Designing a minibinder against glycine cleavage system H protein 1

A phenylalanine sits on a strand of glycine cleavage system H protein 1 from Pseudomonas aeruginosa, with valines beside it and acidic residues nearby. This patch is the site for our 70-residue helical minibinder. All structures and outcomes here are computed predictions, with nothing measured at the bench.

Target: MSKLRFTTDHEWLRQDDDGLLTVGITAYAQDALGDVVFVQLPELGEHAAGSEVAVLESVKAASNILMPLDGEVVAINDALPDAPELVNQDPLGEAWFFRFRPADAGAWEKLLDQAAYDRLLNANADA

Starting binder: SEEEIKRKKKILNKQGQVVFSEQWKYKKRLEANRKKGVGEEENEVLEELIAILSEELEELIEQLRVLYQQ

Modelled complex:
Amino acid sequence: MSKLRFTTDHEWLRQDDDGLLTVGITAYAQDALGDVVFVQLPELGEHAAGSEVAVLESVKAASNILMPLDGEVVAINDALPDAPELVNQDPLGEAWFFRFRPADAGAWEKLLDQAAYDRLLNANADA
Amino acid sequence: SEEEIKRKKKILNKQGQVVFSEQWKYKKRLEANRKKGVGEEENEVLEELIAILSEELEELIEQLRVLYQQ
Repeated sequence: MSKLRFTTDHEWLRQDDDGLLTVGITAYAQDALGDVVFVQLPELGEHAAGSEVAVLESVKAASNILMPLDGEVVAINDALPDAPELVNQDPLGEAWFFRFRPADAGAWEKLLDQAAYDRLLNANADA
Repeated sequence: SEEEIKRKKKILNKQGQVVFSEQWKYKKRLEANRKKGVGEEENEVLEELIAILSEELEELIEQLRVLYQQ
């Protein structure tokens, strides 16, 4: 199994075959968000890093998913709009959001590894 | 019934997807126009359409929230 990397916006990325990256939200993010009732996934095609590419609506809040790196969205998880509760039930597995081909394959190395993400979470919890 | 609630959730979700998709297209067109520095009159219409669709989406999401709390 490929190791995960993370963004400071609580997205996880998994390196898949053929240079694709799979994206979802972390267990921390789904817990903070609460019960998810609506998911809108990105349009296929090019997206710039930092652009808002997906929306989650919960019983208490809305959250935007940001494009983690420049790249091309090539697949979305069609199960999520029909079963938004999967985001809460299996955020690291069945509730993957989209897959994309990064414009720069080297950008993977700039993402947070698990230890760095854990430090981010500890810093946020103390704030 | 549970079956009726599931059907309502599915209908509302499909409606929300349509509203969101249409609003997204207007947002992208607005972004492209601003990047080129063109389309001032069109941009005002796009902003109004985006606002209308935001209200529609908010209403759909609220209905979903009620159903998910049952």

Every mutation is in the binder. Each mutant is made from, and compared with, the best design so far, which we call the baseline.

What does G16→W do, where the first helix just grazes the target's F38? It is expected to hurt badly. The mutant cannot be placed reliably on the target, perhaps because glycine leaves clearance that a bulky indole takes away.

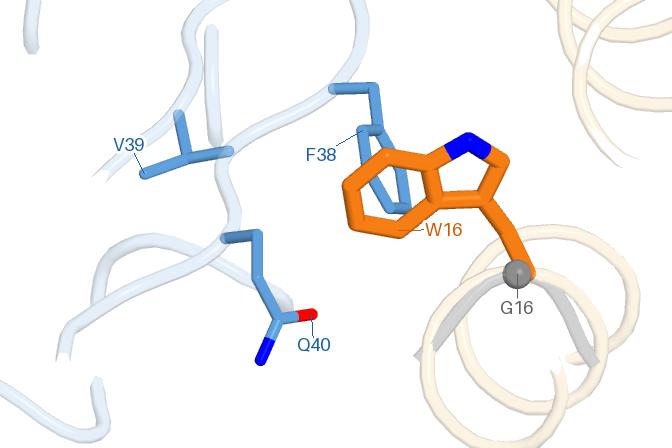
G16→W near target F38, V39 and Q40, with the old side chain gray, the new one orange and target residues blue. Here and below, any dashes link polar atoms that lie close in one sampled model; the description keeps to bonds found in a majority of the models.

What about I61→R/Y68→I, on the second helix? I61 rests against the target's F38 and E57, while Y68 touches its V37 and hydrogen-bonds to its E85. The pair ranks far lower, with no dependable pose. Either adding charge beside F38 or removing the tyrosine ring could be responsible.

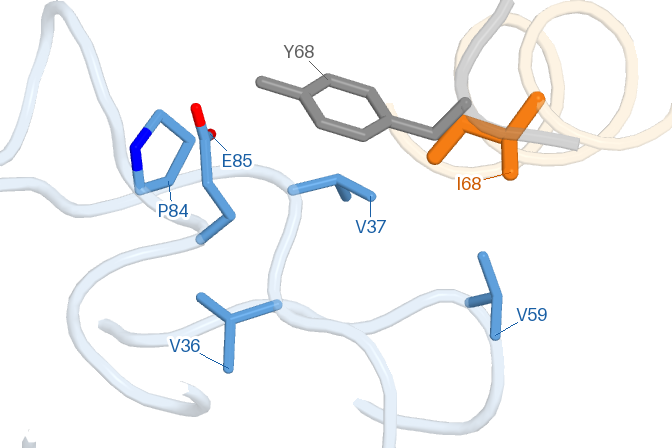
Y68→I with target V37, V59 and E85.

How does R65→E fare? The arginine forms a salt bridge with the target's E57, hydrogen-bonds to its S58 backbone and leans on its V59. Predicted binding is weaker, and the placement becomes uncertain. Reversing the charge probably turns attraction to E57 into repulsion.

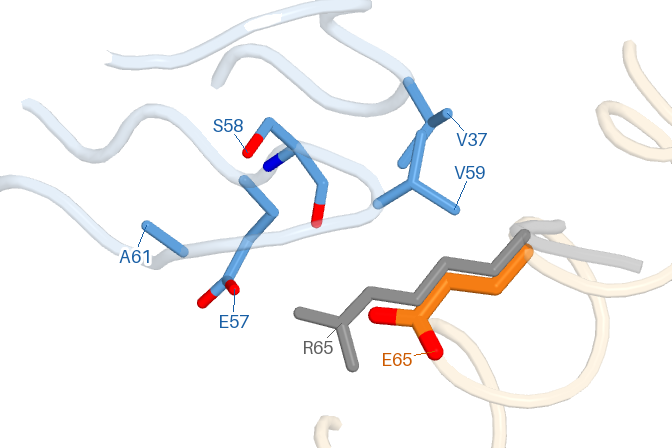
R65→E with target E57, S58 and V59.

What follows from F20→Q/L64→K? F20 lies against the target's Q40 and V55, and L64 against its V37 and F38. This is predicted to be very harmful, leaving no trustworthy pose. Both mutations put polar groups where nonpolar ones met the target, though their costs cannot be separated.

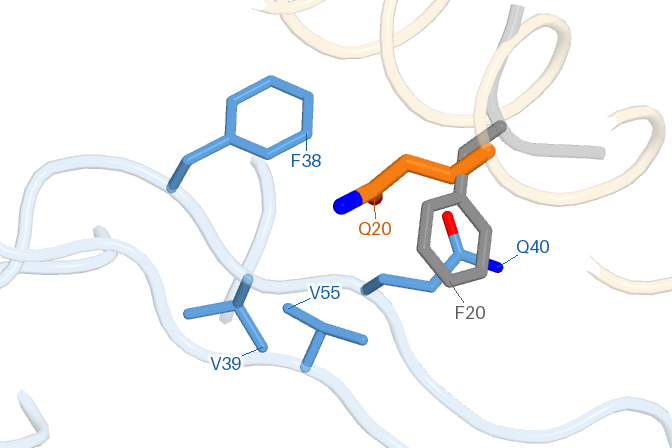
F20→Q with target F38, Q40 and V55.

And L57→Y/I61→R, where both original residues touch the target's F38? The mutant ranks lower and docks ambiguously. Arginine at 61 has now appeared in two losing pairs, which casts suspicion on it without isolating it.

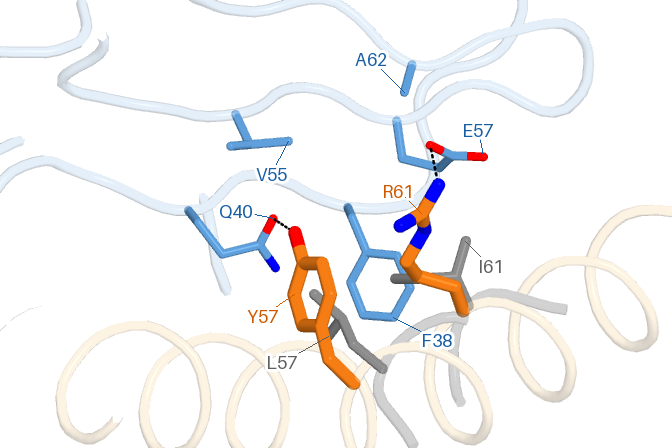
L57→Y/I61→R with target F38, Q40 and E57.

What happens with F20→H alone, at the ring that meets the target's Q40 and V55? It is predicted to be harmless, and the baseline stays. Histidine gives up V55 but lies against Q40 and hydrogen-bonds to it, so a polar contact may offset a nonpolar one.

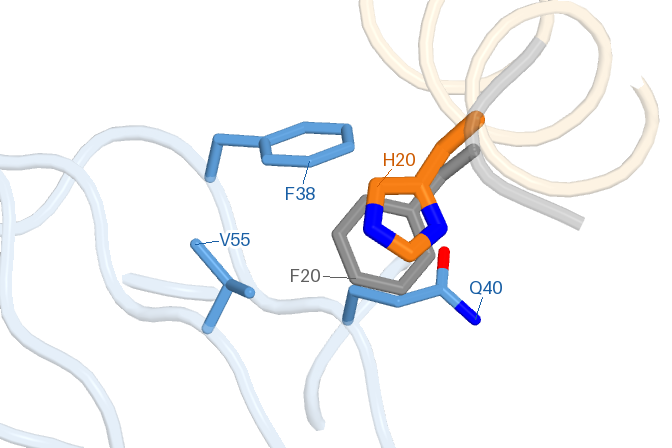
F20→H with target Q40 and V55.

How does R65→W compare with the arginine that reaches the target's E57, S58 and V59? Predicted binding is much weaker, and no clear pose emerges. Tryptophan offers plenty of surface, but presumably that cannot replace a flexible, positively charged side chain.

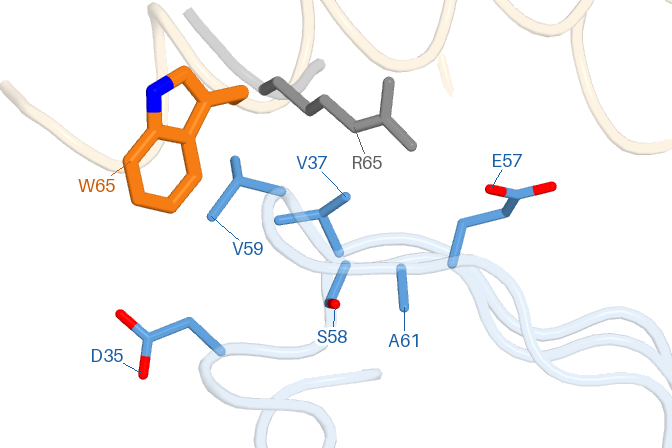
R65→W with target E57, S58 and V59.

What comes of Q17→D? This first-helix glutamine touches the target's F38 and hydrogen-bonds to its V39 backbone. The mutation is expected to hurt greatly, and the binder's position is unresolved. Aspartate lacks the amide's hydrogen-bond donor and brings negative charge to an acidic target; either could matter.

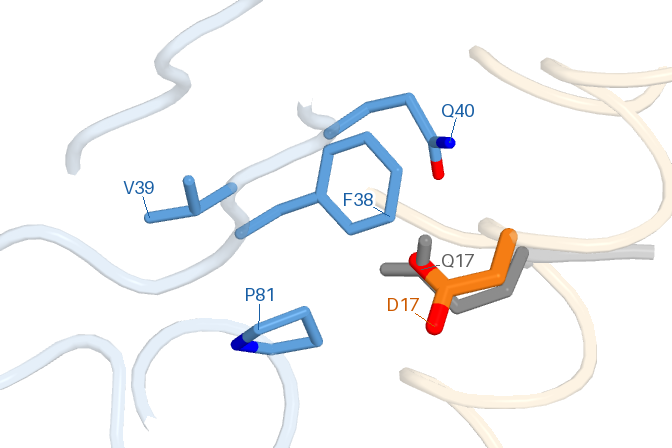
Q17→D with target F38, V39 and P81.

What of R65→F, a smaller aromatic in place of the salt bridge to the target's E57? It ranks far lower, again without a reliable pose. Phenylalanine can supply neither the charge nor the hydrogen bond to the target's S58 backbone, which likely explains the drop.

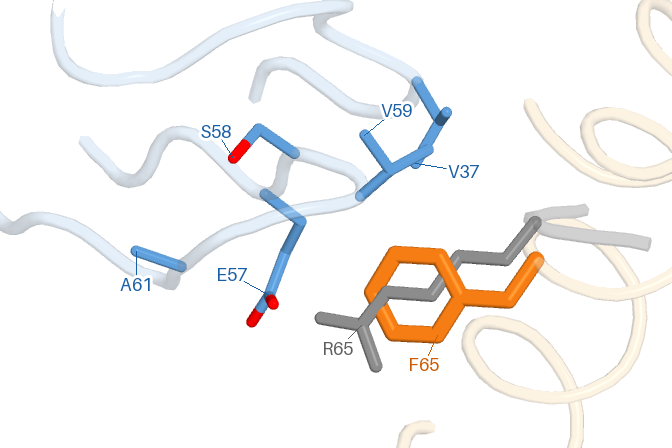
R65→F with target E57, S58 and V59.

Where does G16→K/R65→Q lead, changing the glycine by the target's F38 and the arginine by its E57? The pair is predicted to be very harmful, and its docking is uncertain. Crowding at 16 and lost charge at 65 both fit the earlier mutants.

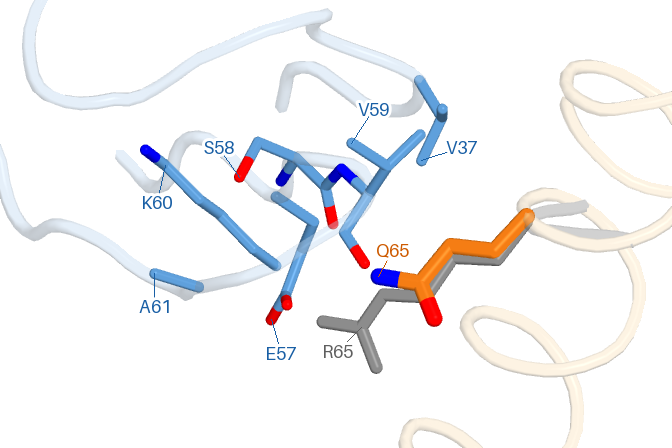
R65→Q with target E57, S58 and V59.

What does Q69→R change in the binder's tail, which only brushes the target's V59? Predicted binding is about the same. Arginine gains a hydrogen bond to the V59 backbone, but a bond from a probably mobile end may be worth little.

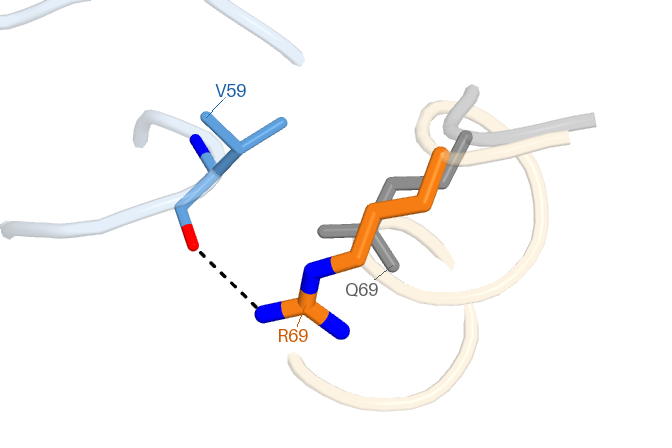
Q69→R with target V59.

How about L57→F/L64→F? Both leucines contact the target's F38, and L64 also meets its V37. The mutant ranks lower, with no settled pose. Both positions stay nonpolar, so shape is the likelier problem at one or both.

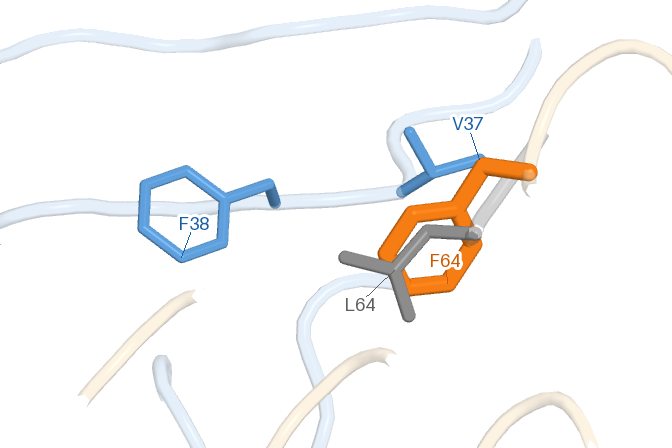
L64→F with target V37 and F38.

What does Q69→K make of that faint contact with the target's V59? It is predicted to be harmless, but no gain. Lysine settles against V59, yet neither basic residue here displaces the baseline, suggesting a tolerant position.

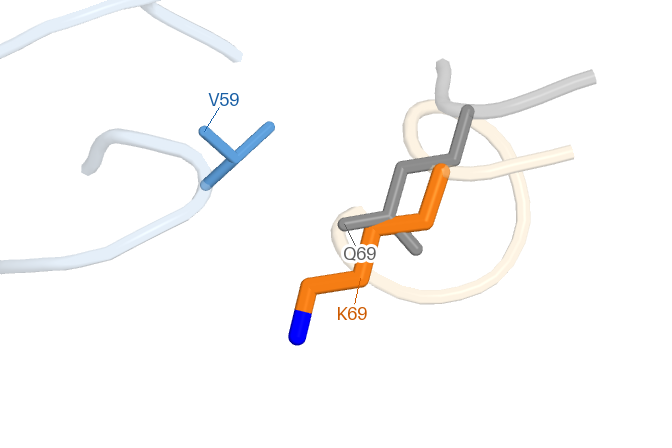
Q69→K with target V59.

What results from Q15→E/Q17→N? Q15 has no lasting target contact, while Q17 meets the target's F38 and V39 backbone. Predicted binding is much stronger, and this mutant becomes the baseline. E15 still makes no steady contact, but N17 hydrogen-bonds to the target's P81 backbone, and the whole pose shifts. Binder F20 gains the target's F38, V39 and E57. Meanwhile, binder W24 leaves the target's E43, and binder R65 loses its bonds to target E57 and S58.

The shorter amide may let the helix settle differently while keeping a donor that aspartate lacked, although neither mutation is tested alone. Notice that our reasoning about R65 belongs to the earlier pose.

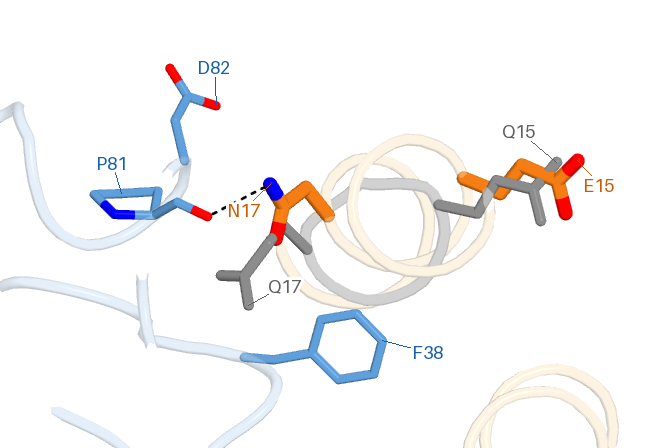
Q15→E/Q17→N with target F38, P81 and D82.

On this baseline, what does L64→Q do to the leucine facing the target's V37 and F38? It is expected to hurt severely, and no convincing pose remains. Glutamine is similar in size but polar, so this single mutation suggests that the spot needs a hydrocarbon side chain.

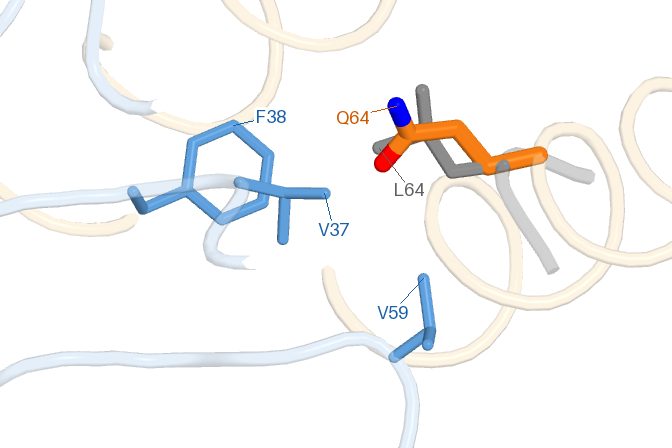
L64→Q with target V37 and F38.

What is the effect of Y68→F, now that the tyrosine lies against the target's D35, V37 and V59? It is expected to help, and it joins the baseline. Phenylalanine keeps the same neighbours. Shedding a hydroxyl might make the ring easier to bury, but the contacts do not explain the gain.

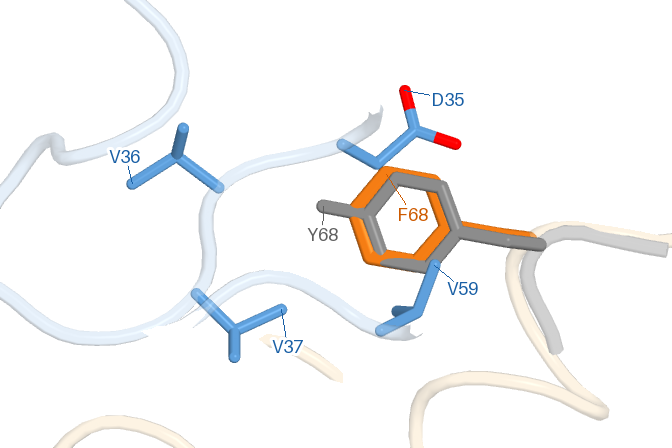
Y68→F with target D35, V37 and V59.

What about Q23→R/V66→P, at positions with no persistent target contact? The pair ranks higher, and both are carried forward. R23 forms a salt bridge with the target's E57, the partner that binder R65 gave up. That is a plausible cause, but P66, though it makes no steady contact, could alter the end of the second helix and contribute too.

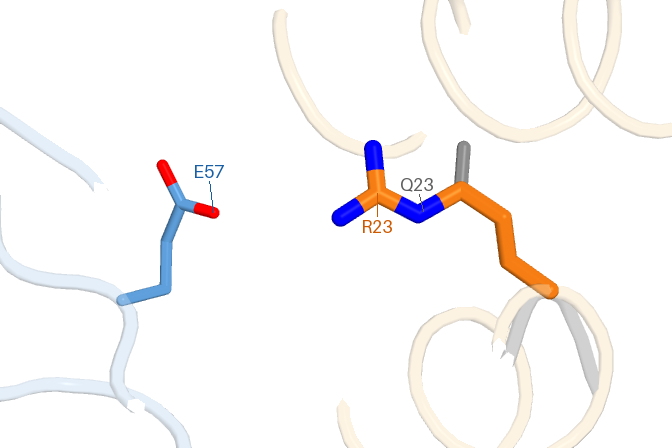
Q23→R with target E57.

How does S21→M/K28→E turn out? On the first helix, S21 skims the target's Q40 and K28 hydrogen-bonds to its E52 backbone. Predicted binding is far weaker. M21 still hardly reaches Q40, while E28 loses the hydrogen bond and sits near the target's E43. Repulsion between these glutamates is the likelier cause, though methionine is not cleared.

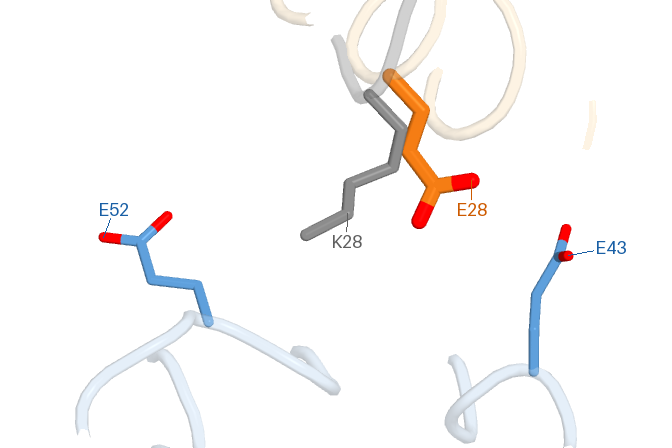
K28→E with target E43 and E52.

What happens with F68→Y, returning the hydroxyl to the ring against the target's D35, V37 and V59? The mutant ranks about the same, so F68 stays. The contacts are unchanged. With R23 and P66 present, phenylalanine's earlier edge does not reappear, so it may be context-dependent or less firm than it looked.

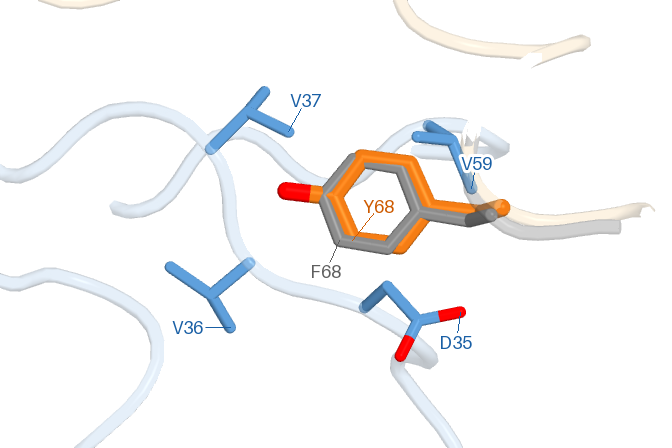
F68→Y with target D35, V37 and V59.

The best design overall carries Q15→E/Q17→N/Q23→R/V66→P/Y68→F. It ranks far higher than the start, and its interface is predicted with confidence.

Final binder: SEEEIKRKKKILNKEGNVVFSERWKYKKRLEANRKKGVGEEENEVLEELIAILSEELEELIEQLRPLFQQ

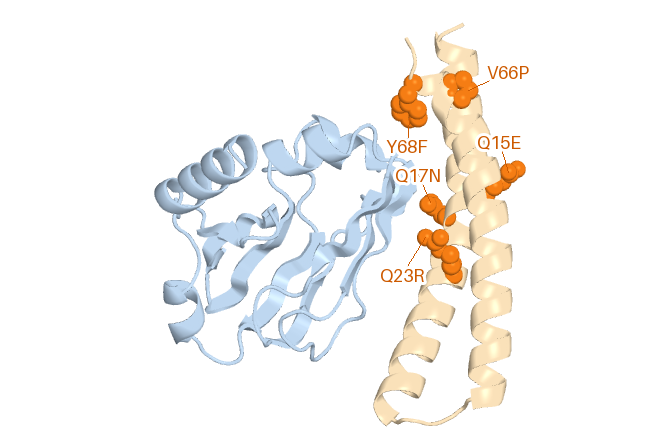
The final complex, with the target pale blue, the binder pale orange and the side chains that differ from the start as orange spheres.

So what does this target want? The predictions favor nonpolar cover over its V37, F38 and V59, supplied by binder L57, I61 and L64 and by an aromatic ring at 68, either phenylalanine or tyrosine. On the first helix, binder F20 spans the target's F38 to Q40, V55 and E57, although histidine serves equally in the starting pose. Binder W24 covers target Q40 and E52 to V55.

Around that core, the predictions favor neutral amides and positive charges. Binder N13 and N17 hydrogen-bond to the target's P81 backbone, and binder K14 and R23 pair with its D82 and E57. Binder K28 and R65 reach its backbone at E52 and V59. Of these, N13 and K14 go untested, as does W24 in the core.

The predictions argue against bulk at binder position 16, a polar residue at 64, enlarging both core leucines together, and acids at 17, 65 and probably 28. Aromatics at 65 also fare badly, though that position is probed only in the starting pose, and extra contacts from position 69 bring no predicted gain.